# Designing a minibinder for a YlxP-like protein

The target is a YlxP-like protein from Planctomycetota.

Target sequence: MVIGSLSVRMLVRESRTLKDKRQVVRSILDRMRNSFNVSATEVDTHDDVKLVTLGFAAVGFATATVQGVLQKITEALRGHPVAEYLGGEMAVGSEVV

Starting binder: SQLKIMLLILIALVNILQKPNNGEEGLEEEERKKQIQVAMSLIEKFFEVIAKMGVDDEDDKKIVKKQQERYDYQREIAAN

All structures and outcomes described here are model predictions, and none comes from an experiment.

## The helices facing the target's N-terminal end

What does I16M, in the binder's first helix, do? Predicted binding is greatly improved. Ile16 touches the target's Val59, while methionine reaches both Val59 and Met1, so its longer, flexible chain probably covers this nonpolar patch better. Binder Glu24 and Leu27 also settle against target Phe61, and binder Gln35 gains a hydrogen bond to the backbone of target Met1. This variant becomes the parent, the design on which further steps build.

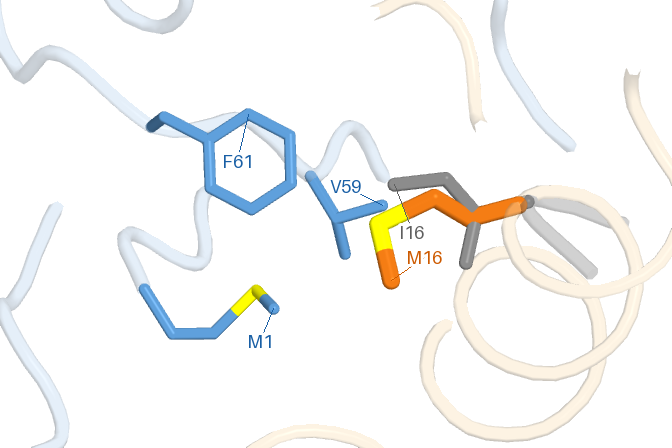
I16M, with the old side chain in gray, the new one in orange, and target Met1, Val59 and Phe61 in blue. Dashes in these pictures mark polar contacts in a single prediction; the text follows the consensus of the predictions, so the two can differ.

How does I9Y fare on the same helix? The predicted effect is strongly negative. Tyrosine keeps isoleucine's contact with target Ile3, adds Gly4, Ser5 and Ala57, and hydrogen-bonds to Ser5. More contacts need not mean a better fit: the rigid ring may sit awkwardly against these strands.

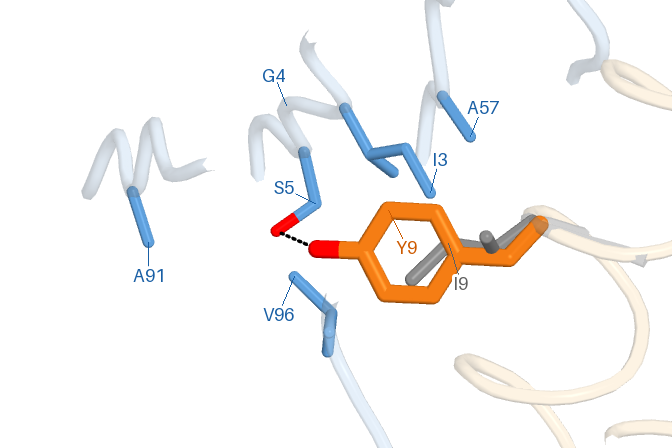
I9Y beside target Ile3, Gly4, Ser5 and Ala57.

What about K4M/L42N, one change in each helix? The pair is predicted to be very damaging. Position 4 stays against target Val43, while position 42 trades target Glu95 for Met1. A short, polar asparagine may replace leucine poorly, or the loss of lysine's charge may matter, but this step cannot separate the two.

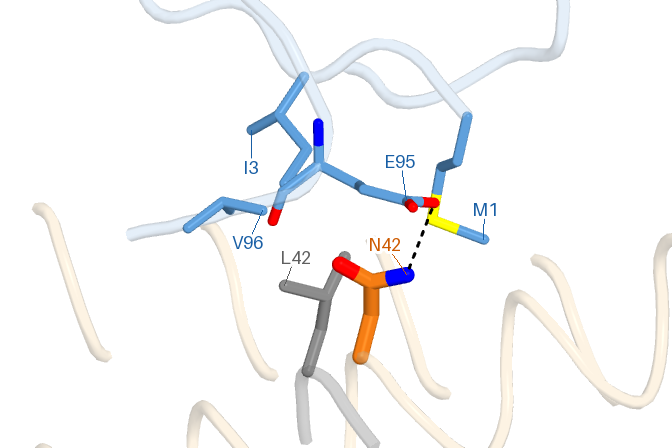
L42N among target Met1, Ile3, Glu95 and Val96.

## The loops and helix ends

What follows from E24F/F46A, in the binder's connecting loop and second helix? This is computed to be favorable, and both changes enter the parent. Glu24 touches only target Phe61, whereas Phe24 also meets Met1, plausibly a better chemical match for two nonpolar neighbors. Binder Phe46 has no consistent partner in the parent, but the smaller alanine rests against target Val96. Either change could be responsible.

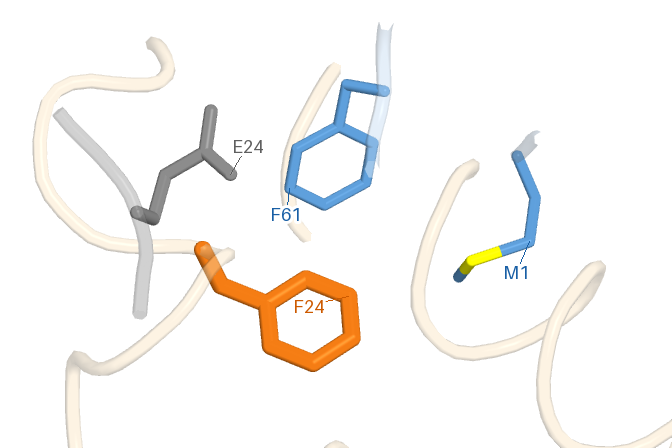
E24F next to target Met1 and Phe61.

Does K19R, late in the first helix, make a difference? Predicted binding is essentially unchanged, so lysine stays. Arginine hydrogen-bonds to target Asn37 where lysine has no lasting contact, but such a bond may gain little over bonding to water.

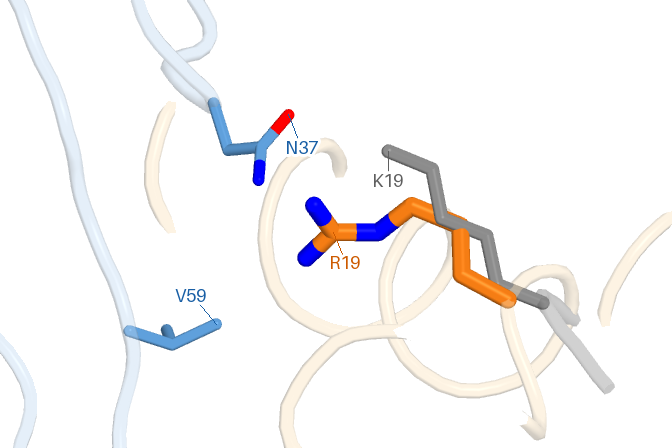
K19R with target Asn37 and Val59.

How does the binder's N-terminus respond to S1R? The change is computed to be highly unfavorable. Serine lies against target Asp44, and arginine adds a salt bridge to that residue and a contact with Val43. These attractive-looking contacts do not explain the result.

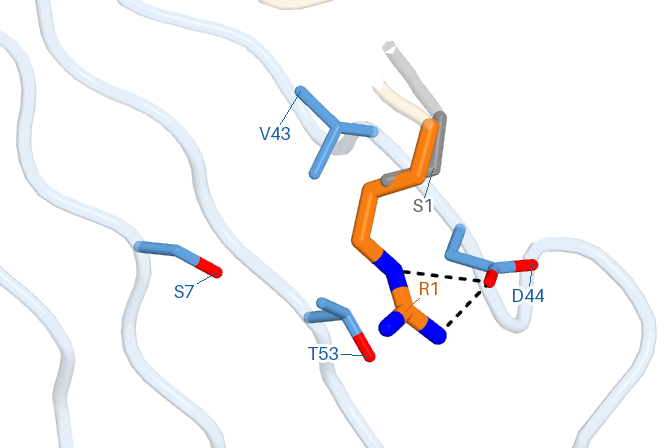
S1R near target Val43 and Asp44.

## The first helix across the target's strands

Back at position 9, what does I9K bring? The predicted effect is positive, and lysine is carried forward. Its hydrocarbon stem preserves isoleucine's contact with target Ile3, and it also reaches target Val96, hydrogen-bonding to the backbone. A slender, flexible chain with a polar tip seems to suit this site better than tyrosine's ring.

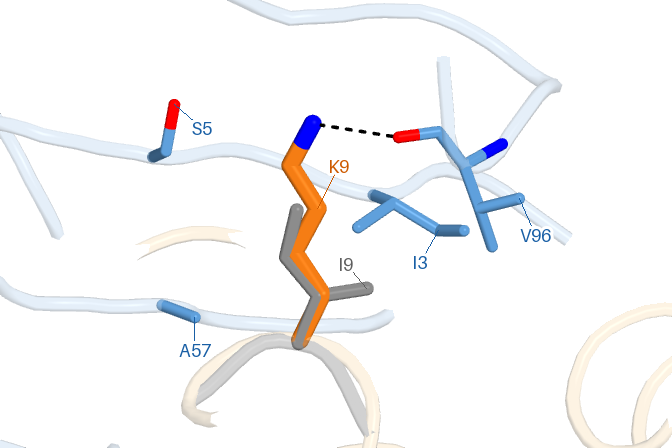
I9K among target Ile3, Ser5, Ala57 and Val96.

What happens next door with L8E? Predicted binding is sharply reduced, and the binder can no longer be placed reliably on the target. Leu8 makes a backbone hydrogen bond to target Ser39 and nestles among Ser39, Ala40, Thr41, Gly55 and Phe56. Burying a carboxylate there would probably cost too much in lost hydration.

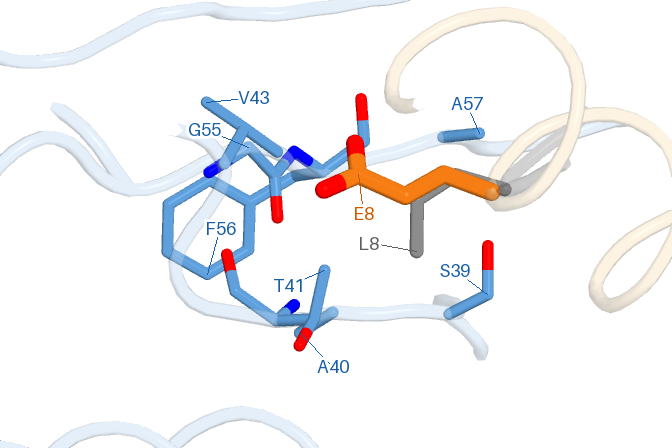
L8E laid onto the parent's pose, with target Ser39, Ala40, Thr41, Gly55 and Phe56.

And L8D/F24P, pairing that position with the loop? This is predicted to be severely damaging, again leaving the binding arrangement uncertain. Aspartate puts a charge in Leu8's niche, while proline removes the ring lying against target Met1 and Phe61. The previous step suggests that the acid could suffice, though proline's share is unknown.

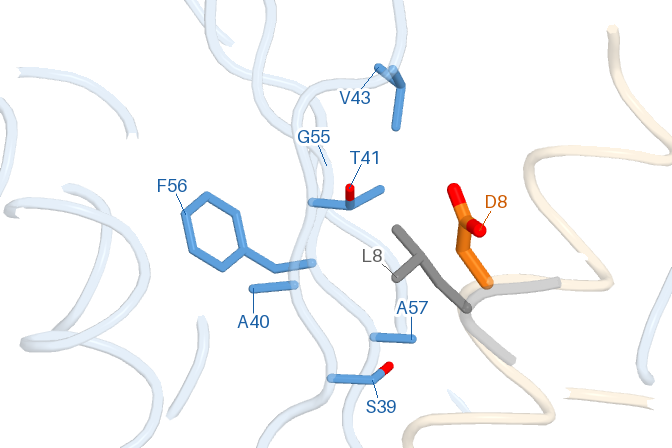
L8D superimposed on the parent's pose, with target Ser39, Thr41, Gly55 and Phe56.

Farther along the helix, how does L13Y turn out? Its predicted effect is strongly negative. Tyrosine retains leucine's contacts with target Ile3 and Val59 and adds Met1. However, binder Gln35 loses its hydrogen bond to target Met1, and binder Leu42 leaves target Ile3, suggesting that the larger ring unsettles its neighbors.

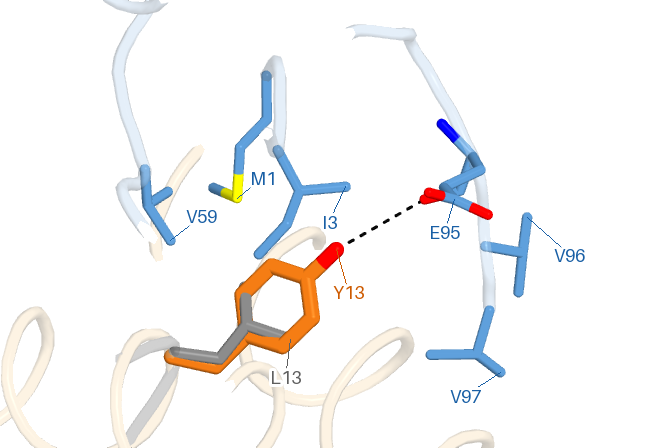
L13Y beside target Met1, Ile3 and Val59.

## The far end of the first helix

What comes of shortening a side chain with K19A? It is predicted to be tolerated, without enough difference to replace the parent. Neither residue holds a steady contact with the target here. Together with K19R, this suggests that position 19 contributes little.

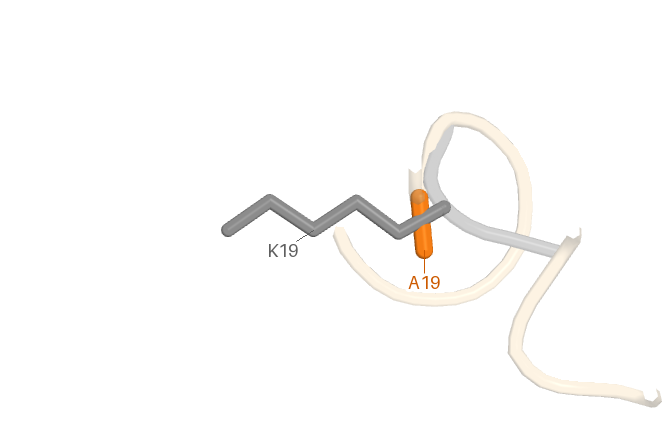
K19A, with no target residue near enough to be drawn.

How about the adjacent P20L? Predicted binding is improved, and leucine joins the parent. Proline has no regular partner, whereas leucine leans on target Phe61. Elsewhere, binder Lys19 gains a hydrogen bond to target Asn37, and target Met1 exchanges binder Phe24 and Val38 for Ala39. Added nonpolar packing and leucine's greater preference for helices are both plausible causes.

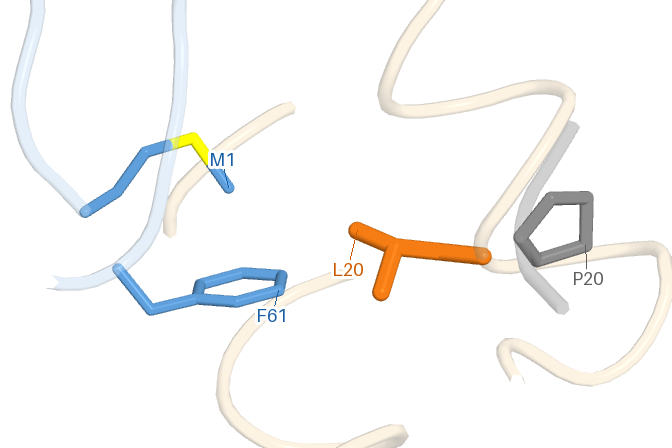
P20L with target Met1 and Phe61.

## Along the helical face and its edges

What does S1H/A12M do at the N-terminus and the middle of the first helix? Predicted binding is about unchanged, and the parent stands. Histidine touches target Val43 and Asp44, as serine now does. Ala12 meets only target Ala57, while methionine spreads across Asn37 to Ser39 and Ala57 to Val59. Losses elsewhere, including binder Lys19's hydrogen bond, may offset that coverage, or the two changes may cancel.

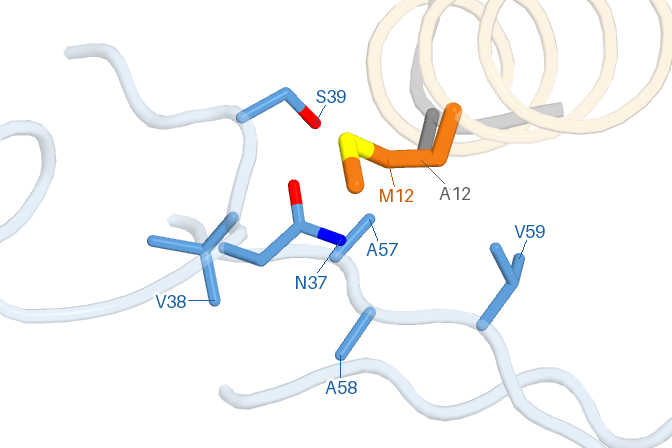
A12M with target Asn37 to Ser39 and Ala57 to Val59.

Does removing a charge from the first helix with K4Q matter? The computed effect is neutral, and lysine is retained. Glutamine rests on target Val43 just as lysine does, so the charge appears dispensable.

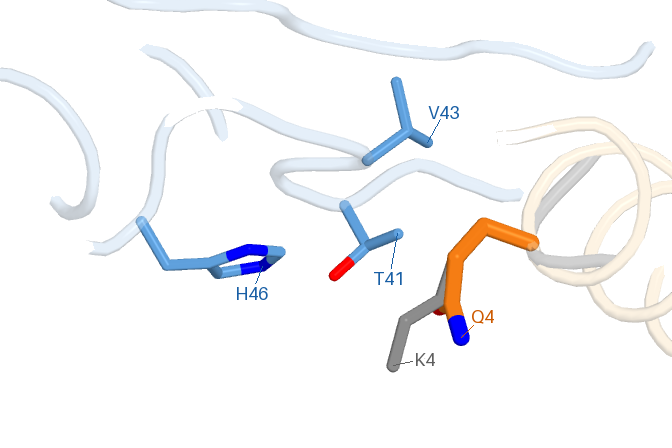
K4Q near target Thr41, Val43 and His46.

What if each helix receives an aromatic ring, through L20F/L42Y? The combination is computed to be unfavorable. Phe20 keeps target Phe61 and adds Met1. Tyr42 keeps leucine's current target partners, Met1, Ile3 and Val96, and hydrogen-bonds to the backbone of Ser94. Binder Met16, however, loses target Met1 and Phe61, so one or both rings may be displacing useful packing.

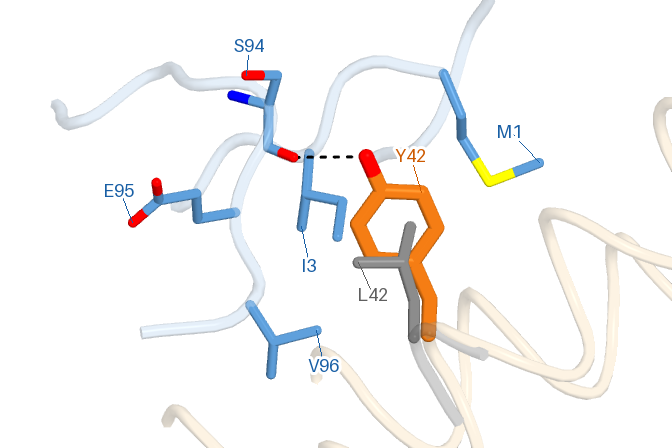
L42Y among target Met1, Ile3, Ser94 and Val96.

Where does I5Y, early in the first helix, lead? It is predicted to be tolerated but brings no clear gain, and is not kept. Isoleucine only grazes the target, while tyrosine contacts target Ser7, Val43 and Gly55 and hydrogen-bonds to Ser7. There seems to be room for a ring here, but little need for one.

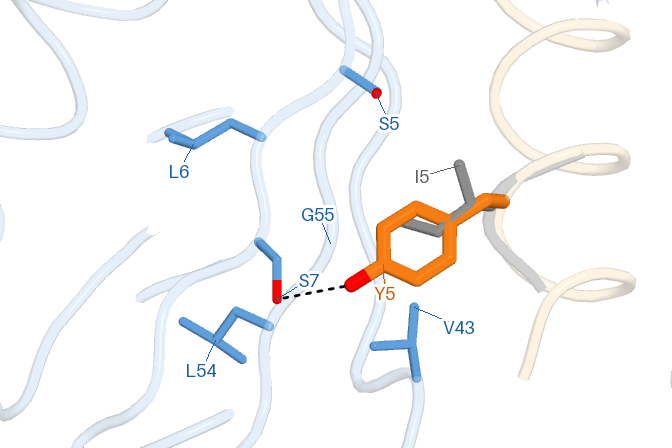
I5Y beside target Ser7, Val43 and Gly55.

What is the effect of E28D in the connecting loop? Predicted binding is virtually unchanged, and glutamate remains. Neither acid engages the target consistently. Binder Met16 loses target Met1 and binder Leu20 loses target Phe61, with no evident cost.

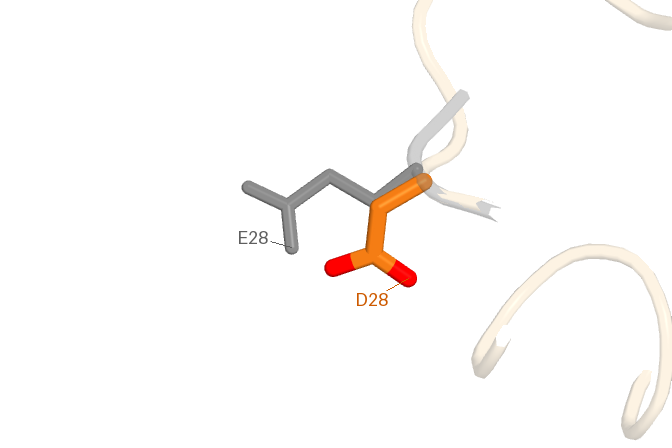
E28D, with no target residue close enough to show.

## The interface as a whole

The best design overall carries I9K/I16M/P20L/E24F/F46A. Its predicted binding is greatly improved over the start, and its interface is modelled with confidence.

Final binder: SQLKIMLLKLIALVNMLQKLNNGFEGLEEEERKKQIQVAMSLIEKAFEVIAKMGVDDEDDKKIVKKQQERYDYQREIAAN

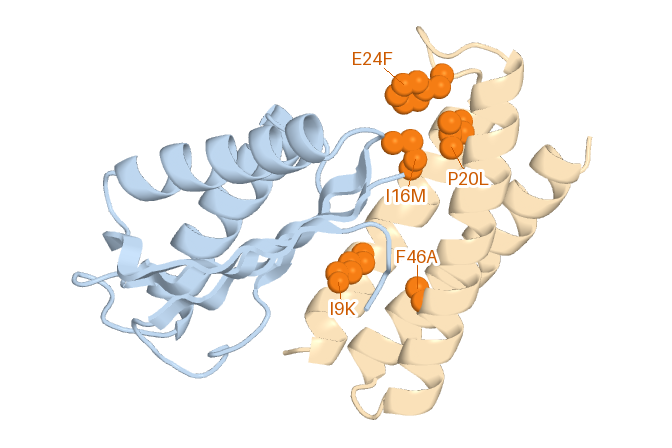
The final complex, with the target in pale blue, the binder in pale orange, and side chains that differ from the start as orange spheres.

The predictions favor a largely nonpolar helical face laid across the target's strands. Binder Leu8 sits between the target's Ser39 and Phe56 strands, Leu13 covers target Ile3 and Val59, and Leu42 meets target Met1, Ile3 and Val96. Around target Phe61, they favor a hydrophobic cluster of binder Met16, Leu20 and Phe24, though Phe24 is supported only together with Ala46. At binder position 9, they prefer a flexible lysine that can both pack against target Ile3 and bond to the backbone of Val96.

They argue against an acid at binder position 8, tyrosine at 9 or 13, and arginine at 1. Replacing Leu42 also looks risky, although that evidence comes from paired changes. Positions 4, 5, 19 and 28 accept the single changes tried there. Across this surface, well-fitted nonpolar coverage tends to be favored, while an extra hydrogen bond or salt bridge is no guarantee of better predicted binding.